The target is a nucleoid-associated protein from Flavobacteriales. The site in question spans helices, strands and the loops between them, and mixes a patch of hydrophobic side chains with many charged and polar ones.

Target sequence: MLGLGGFKEKLEAAKRKAEETKLRLDSVYVEGSSGDFVKVISTANSRVMQIIVSDEAKEFAQDELCRHIQIATNESLEKARGIYEVEMAAVAKDAMPNIPGMPNLGSMFK

The starting design is a minibinder of 87 residues: MKTTEFRISKNASEEEIEKRVKEAFSKFAGYPEEDSIRVLIEEGASGDYQIVAYLVVPIEGVEFIFVASVREDYYNIRIIKRPKEEQ

A model of the two together, with the target as the first chain:
Amino acid sequence: MLGLGGFKEKLEAAKRKAEETKLRLDSVYVEGSSGDFVKVISTANSRVMQIIVSDEAKEFAQDELCRHIQIATNESLEKARGIYEVEMAAVAKDAMPNIPGMPNLGSMFK
Amino acid sequence: MKTTEFRISKNASEEEIEKRVKEAFSKFAGYPEEDSIRVLIEEGASGDYQIVAYLVVPIEGVEFIFVASVREDYYNIRIIKRPKEEQ
Repeated sequence: MLGLGGFKEKLEAAKRKAEETKLRLDSVYVEGSSGDFVKVISTANSRVMQIIVSDEAKEFAQDELCRHIQIATNESLEKARGIYEVEMAAVAKDAMPNIPGMPNLGSMFK
Repeated sequence: MKTTEFRISKNASEEEIEKRVKEAFSKFAGYPEEDSIRVLIEEGASGDYQIVAYLVVPIEGVEFIFVASVREDYYNIRIIKRPKEEQ
């Protein structure tokens, strides 16, 4: 039967794995786009890394171009959030071994 | 910068999409170790799949960008490999 020291060690290991996972996600990239006009590349930590505007889109009026940028950015960030949530849920699941008598800790990482 | 691009029929099952994406990504990335590729598939309101894939363990010095575009009869998959810029 695990004592309170075993629970503390598991919680600290989960924190370390969560931080390691966040560091890995800085190297995971997604792309959002608006047609063939604008592409936005973001990390899975929701950092926008690059905005790419096609030659055709460079001729758009400013408000039209900005709308395409907004659409592409939001798509890339939606994809990034999906990855982040999957990876962090996996960390929480690994941090909660089935220890008799202990509560389920997964919901505590929200 | 290198790119690979291919199409998947909209008649494909989720399992078939995952298999094809993993095989293509793994081959393009140089056969990363076990379970290096994760594929996320969600069905959207239109009934089309939203497909995302990525390396779970990054390869040093490179970045991969996965793009899935919904077309009328197929999904267009494009994977881009480029050098990672120093921060």

All the structures and binding effects described here come from computation, and none has been measured.

The binder meets the target mainly with its strands. Its Leu40, Val52 and Tyr54 gather around the target's helical Ile83, and its Arg38 pairs with Glu87 on the same helix. A binder loop runs past the target's Arg24 and Ser27, while the binder's fourth and fifth strands face the target's strand residues Tyr29, Glu31, Lys39, Ile41 and Gln50. Each mutant is compared with the reference, meaning the best design so far, which at first is the starting design.

The first mutant changes arginine 20 to lysine, and predicted affinity falls. Arg20 sits in the binder's first helix and makes no lasting contact with the target, yet with lysine there the complex can no longer be modelled with confidence. The swap keeps the positive charge, and the contacts offer no explanation for the result.

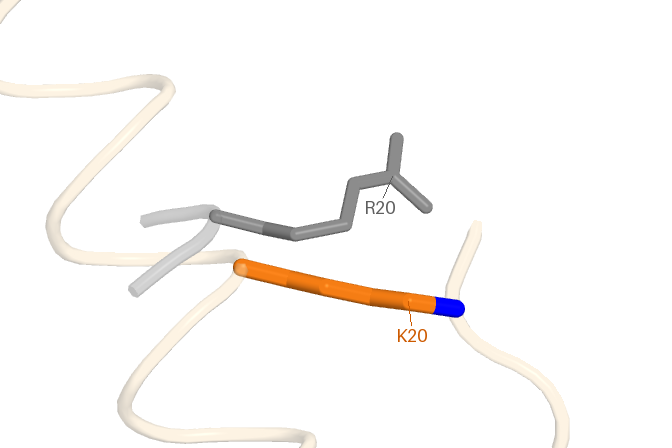
Arginine 20 to lysine, with no target residue near enough to draw; in the close-ups the old side chain is gray, the new one orange and target residues blue. Here and below, any dashes link polar atoms that lie close in one sampled model; the description keeps to bonds found in a majority of the models.

Changing valine 56 to aspartate is predicted to impair binding. This loop residue forms a backbone hydrogen bond to the target's Arg24, and the mutant has no reliable placement on the target. An acid might seem a natural partner for arginine, but a backbone bond needs no help from a charged side chain. Aspartate may alter the loop's shape or sit uncomfortably near the target's Glu87.

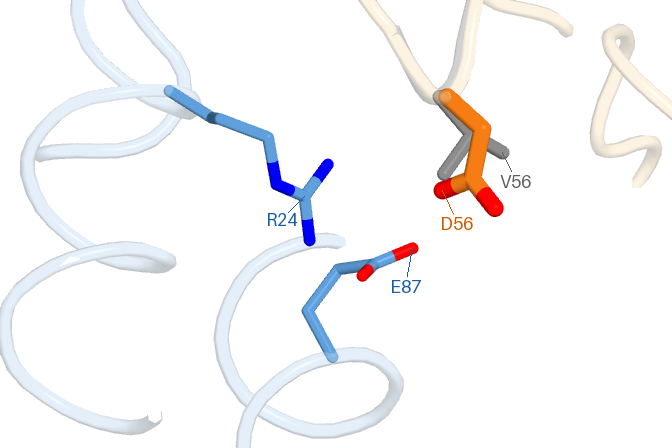
Valine 56 to aspartate, overlaid on the reference pose, with the target's Arg24 and Glu87.

With tyrosine 54 changed to histidine, the modelled interface deteriorates. From the third strand, Tyr54 lies against the target's Val28, Ile83 and Glu87 and also hydrogen-bonds to Glu87. The histidine mutant's binding mode is uncertain. Its smaller, more polar ring probably cannot both cover the hydrophobic patch and reach the acid, as tyrosine does with its ring and hydroxyl.

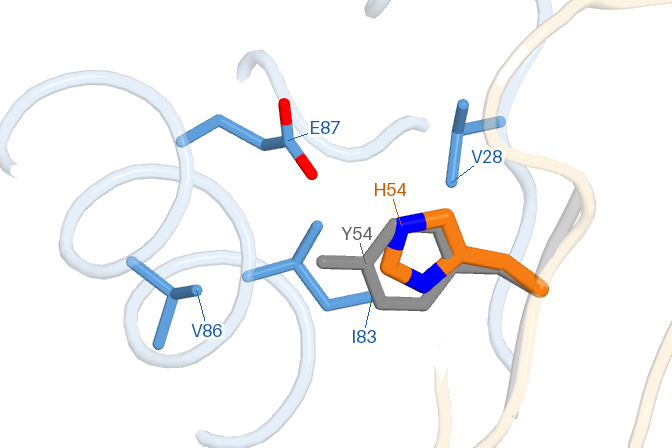
Tyrosine 54 to histidine, overlaid on the reference pose, with the target's Val28, Ile83, Val86 and Glu87.

The next mutant combines glutamine 50 to isoleucine with lysine 84 to glutamate, and is predicted to bind worse. The binder's Gln50, in the third strand, only grazes the target's Glu78 and Lys79, while Lys84, in a loop, hydrogen-bonds to the target's Ser27. No dependable complex emerges. Either a greasy side chain beside charged residues or the charge reversal by Ser27 could be responsible.

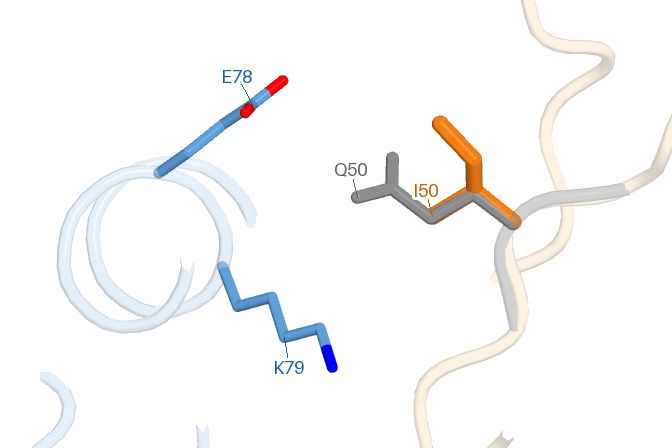
Glutamine 50 to isoleucine, overlaid on the reference pose, with the target's Glu78 and Lys79.

When valine 67 is changed to serine, predicted affinity rises sharply. Val67, in the fourth strand, rests against the target's Glu31 but has nothing polar to offer its carboxylate. Serine stays in contact and adds a hydrogen bond. The likely lesson is that a small hydroxyl suits this acidic neighbour better than a pair of methyl groups. This mutant becomes the reference.

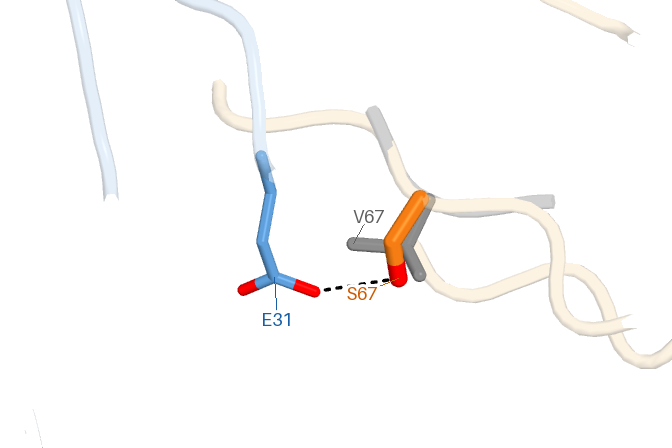
Valine 67 to serine, with the target's Glu31.

Together, phenylalanine 66 to isoleucine and arginine 82 to lysine are predicted to destabilize the complex considerably. Position 66, in the fourth strand, only brushes the target's Glu31 with either side chain. In the fifth strand, Arg82 hydrogen-bonds to the target's Gln50, whereas lysine finds no steady partner. Elsewhere, the binder's Ser67 no longer nestles against Glu31 and its Lys84 loses the bond to Ser27, although its own Gln50 gains contact with the target's Lys79. These scattered changes suggest a shift in the fit, which this mutant cannot assign to either mutation.

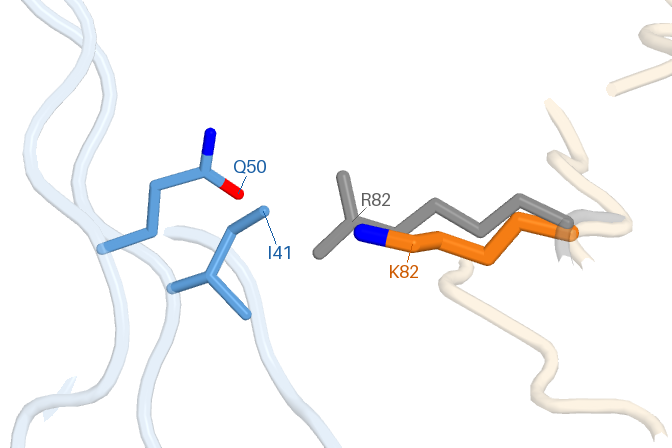
Arginine 82 to lysine, with the target's Ile41 and Gln50.

Proline 58 to glutamate gives a design that is predicted to bind much worse. Pro58 sits in the binder loop that leans on the target's Arg24 and Ser27, and the mutant cannot be placed with any certainty. Proline supplies a compact nonpolar surface and restrains the backbone. A flexible glutamate gives up both, which a possible attraction to Arg24 apparently does not repay.

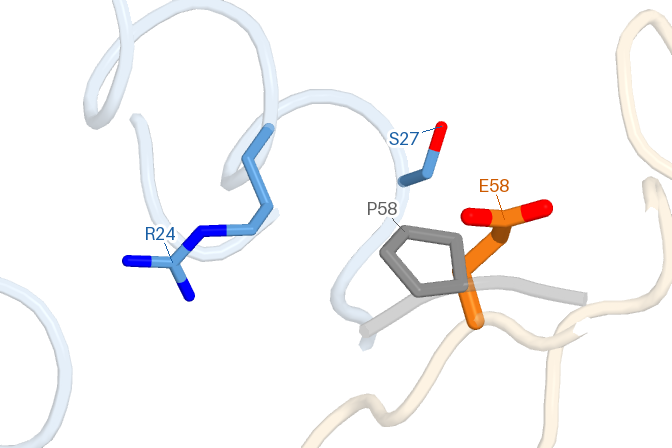
Proline 58 to glutamate, overlaid on the reference pose, with the target's Arg24 and Ser27.

Proline 58 to tyrosine, paired with serine 67 to lysine, makes predicted affinity fall steeply. The mutations replace the proline beside the target's Arg24 and Ser27 and the hydroxyl bonded to its Glu31, and no trustworthy arrangement results. Tyrosine may loosen the loop, and lysine may be too long for its spot despite a charge that complements Glu31. Their separate effects are unknown.

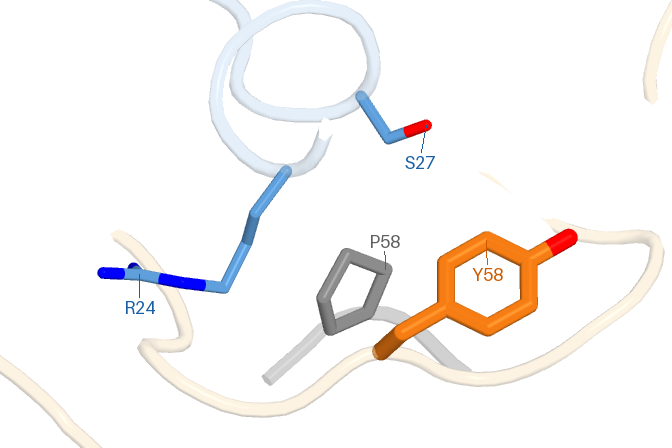
Proline 58 to tyrosine, overlaid on the reference pose, with the target's Arg24 and Ser27.

Next come leucine 40 to glutamate and arginine 71 to leucine, and the modelled interface deteriorates badly. Leu40, in the second strand, covers the target's Ile83 and Val86, and Arg71, in a loop, forms a salt bridge with the target's Asp36 in the reference. The mutant's position on the target is unresolved. Both mutations look chemically mismatched, since one puts a charge on a hydrophobic patch and the other takes an acid's partner away.

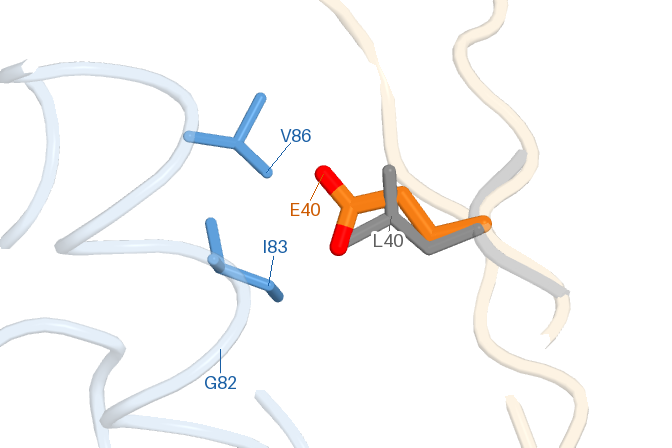
Leucine 40 to glutamate, overlaid on the reference pose, with the target's Gly82, Ile83 and Val86.

Arginine 38 to leucine and leucine 40 to proline are jointly predicted to impair binding severely. These second-strand residues provide the salt bridge to the target's Glu87 and the cover for its Ile83 and Val86, and without them no convincing complex forms in the model. Leucine cannot pair with an acid, and proline lacks the backbone NH that strands use for hydrogen bonding, so the binder's own sheet may suffer too. Either could account for the drop.

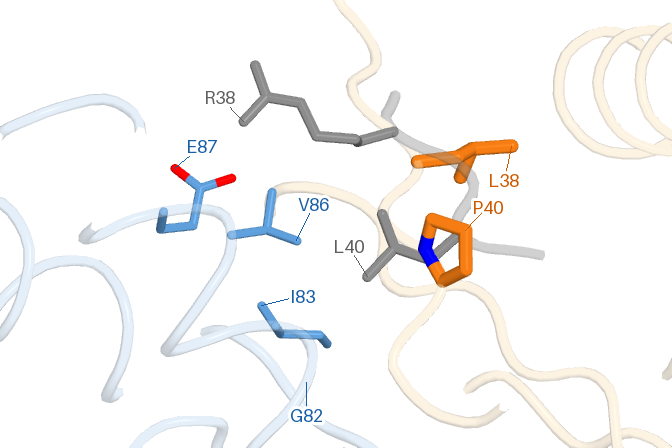
Arginine 38 to leucine and leucine 40 to proline, overlaid on the reference pose, with the target's Gly82, Ile83, Val86 and Glu87.

Changing serine 67 to tyrosine is predicted to destabilize the complex greatly. Serine fits against the target's Glu31 and hydrogen-bonds to it, while the tyrosine mutant's binding mode is in doubt. Tyrosine also has a hydroxyl, but carries it at the far end of a bulky ring. Taken with the valine and lysine versions, this suggests that the position needs to be small as well as polar.

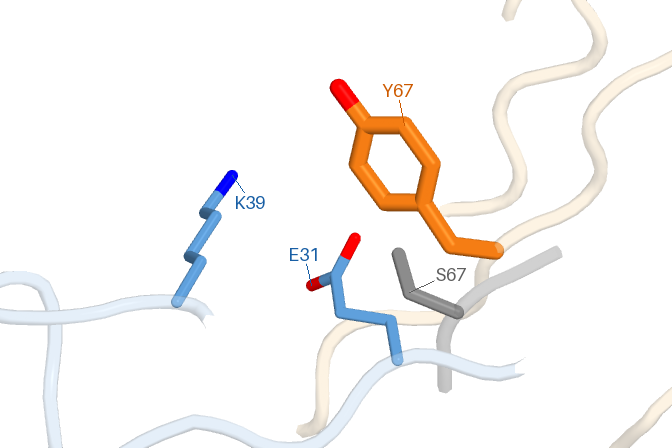
Serine 67 to tyrosine, with the target's Glu31 and Lys39.

With glutamate 63 to valine and serine 69 to glutamine, the modelled interface improves. Both sit in the fourth strand. Glu63 touches the target's Tyr29 and hydrogen-bonds to it, and valine gives up the bond but keeps the contact. Ser69 has no regular partner, whereas the longer glutamine reaches the target's Asp36 with a hydrogen bond. The binder's Ser67 sits less snugly against Glu31 but stays bonded to it. The gain could come from a nonpolar, strand-favoring residue beside the aromatic ring, from the new bond, or from both. Both mutations are carried into the new reference.

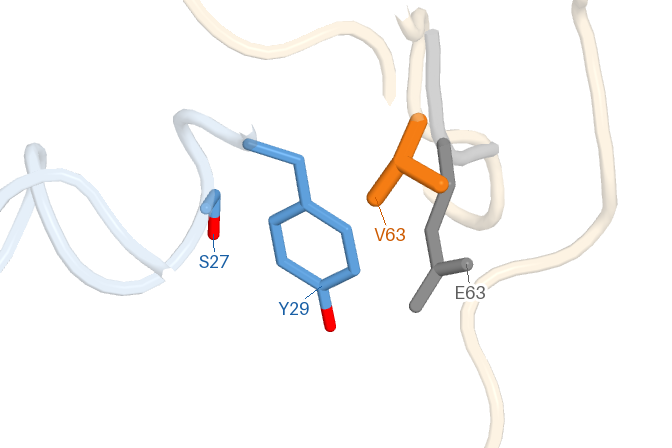
Glutamate 63 to valine, with the target's Ser27 and Tyr29.

Arginine 82 to lysine, now on its own, leaves predicted affinity about the same, and the reference stands. The hydrogen bond to the target's Gln50 gives way to a glancing contact, so that bond seems dispensable here. This casts suspicion on isoleucine 66, or on the combination, in the earlier double mutant, although the reference has changed since then.

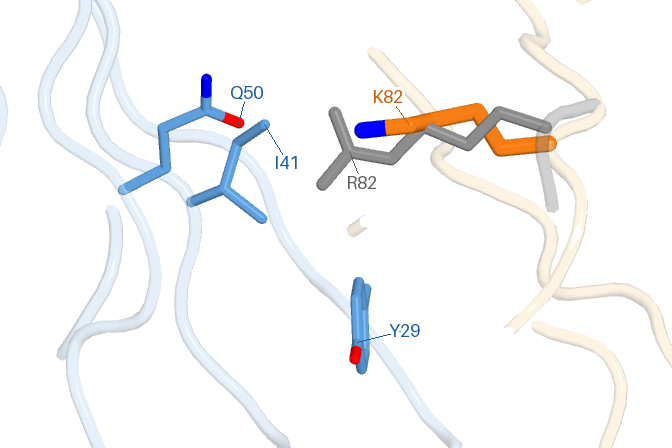
Arginine 82 to lysine, with the target's Tyr29, Ile41 and Gln50.

Valine 57 to glutamate makes no real difference to predicted binding and is not kept. Both side chains only skim the target's Arg24, and the acid forms no salt bridge with it. Although it lies between Val56 and Pro58 in the binder's loop, this position appears too little involved in the interface for the new charge to matter.

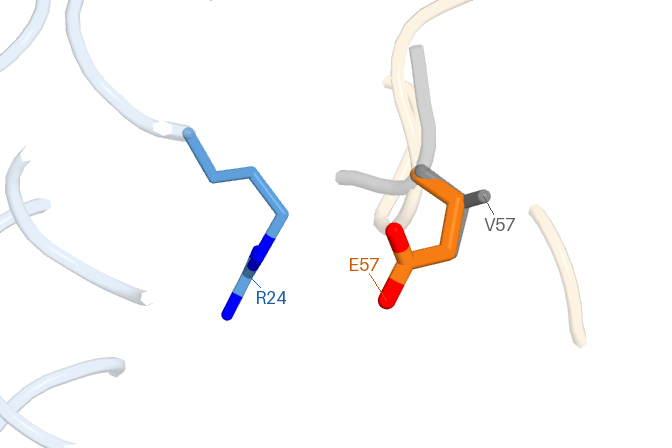
Valine 57 to glutamate, with the target's Arg24.

A mutant carrying phenylalanine 64 to isoleucine and arginine 78 to glutamate is predicted to bind about as well as the reference, which stays in place. Position 64, in the fourth strand, hardly meets the target's Tyr29 before or after. In the fifth strand, Arg78 lies near the like-charged Lys39 of the target, and glutamate turns that pairing into a salt bridge. Meanwhile the binder's Ile65 loses its contact with Tyr29. The changes may cancel, or the bridge may simply be worth little.

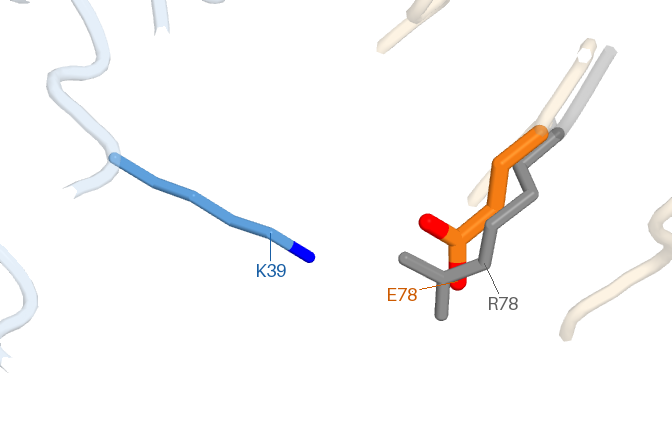
Arginine 78 to glutamate, with the target's Lys39.

After glutamine 50 to lysine and glutamine 69 to glutamate, the modelled interface is neither better nor worse, and neither mutation is retained. The binder's position 50 stays on the fringe, near the target's Glu78. Glu69 trades the hydrogen bond to the target's Asp36 for a close approach of like charges. The binder also loses Arg71's bridge to Asp36 and Ser67's bond to Glu31, while its Arg78 gains a bridge to Glu31. That bridge may compensate in part, but the contacts do not fully explain the even result.

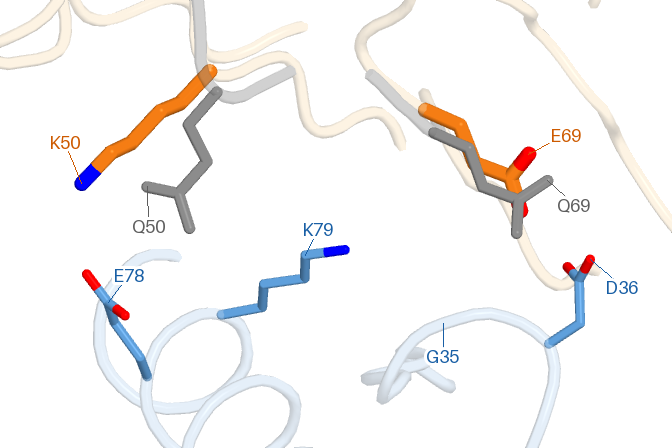
Glutamine 69 to glutamate and glutamine 50 to lysine, with the target's Gly35, Asp36, Glu78 and Lys79.

Arginine 38 to tyrosine plus arginine 82 to valine brings a large fall in predicted affinity. Arg38 lies along the target's Glu87 and forms a salt bridge with it, while tyrosine scarcely reaches it. Val82 has no lasting contact in place of the bond to the target's Gln50. The binder's Pro58 also slips off Ser27, though its Ser67 settles against Glu31 and its Arg78 bridges to that acid. Since lysine was tolerated at position 82, the lost Glu87 bridge is a plausible cause, but valine there is untested alone and may contribute.

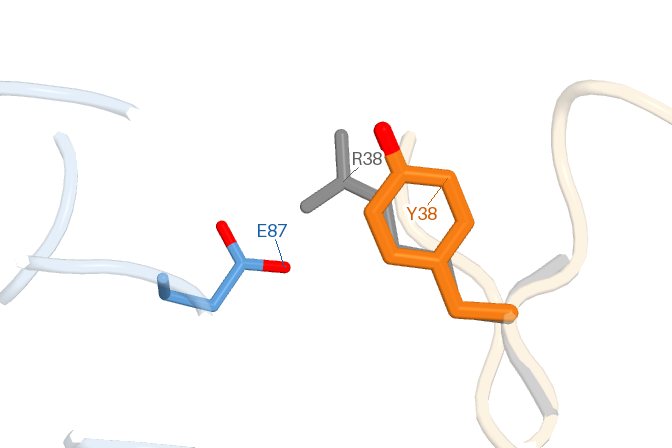
Arginine 38 to tyrosine, with the target's Glu87.

Phenylalanine 64 to tyrosine leaves the predicted stability of the complex essentially unchanged and is not adopted. Either ring makes only marginal contact with the target's Tyr29, so the added hydroxyl seems to have little to do. A salt bridge appears between the binder's Arg78 and the target's Glu31, with no evident benefit overall.

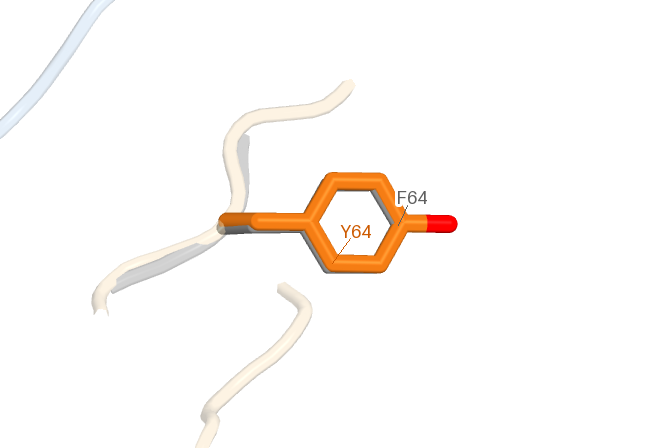
Phenylalanine 64 to tyrosine, with no target residue near enough to draw.

The best design overall carries valine 67 to serine, glutamate 63 to valine and serine 69 to glutamine, all in the fourth strand. It is predicted to bind far better than the starting design, and its interface is modelled with confidence.

Final sequence: MKTTEFRISKNASEEEIEKRVKEAFSKFAGYPEEDSIRVLIEEGASGDYQIVAYLVVPIEGVVFIFSAQVREDYYNIRIIKRPKEEQ

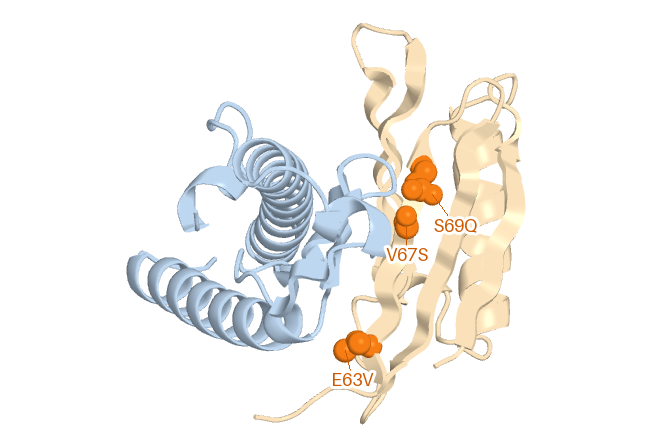
The whole final complex, with the target in pale blue, the binder in pale orange and the side chains that differ from the start as orange spheres.

For this target, the predictions favor hydrophobic cover over Ile83 and its neighbours, supplied by the binder's Leu40, Val52 and Tyr54, with the hydroxyl of Tyr54 and the charge of Arg38 meeting the target's Glu87. Beside the target's Arg24 and Ser27, they favor keeping valine 56 and proline 58. Along the fourth strand, the preferred design sets nonpolar residues at 63 and 65 against the target's Tyr29 and Ile41, and offers glutamine 69 and arginine 71 to its Asp36. The clearest single gain comes from a small hydrogen-bonding side chain at 67, facing the target's Glu31.

The predictions argue against bulk at 67, histidine at 54 and acids at 56 or 58. They also discourage replacing Arg38 or Leu40, although that evidence comes only from double mutants. The substitutions tried at 57, 64 and 78 make little difference, and an extra salt bridge in the model does not by itself raise predicted affinity.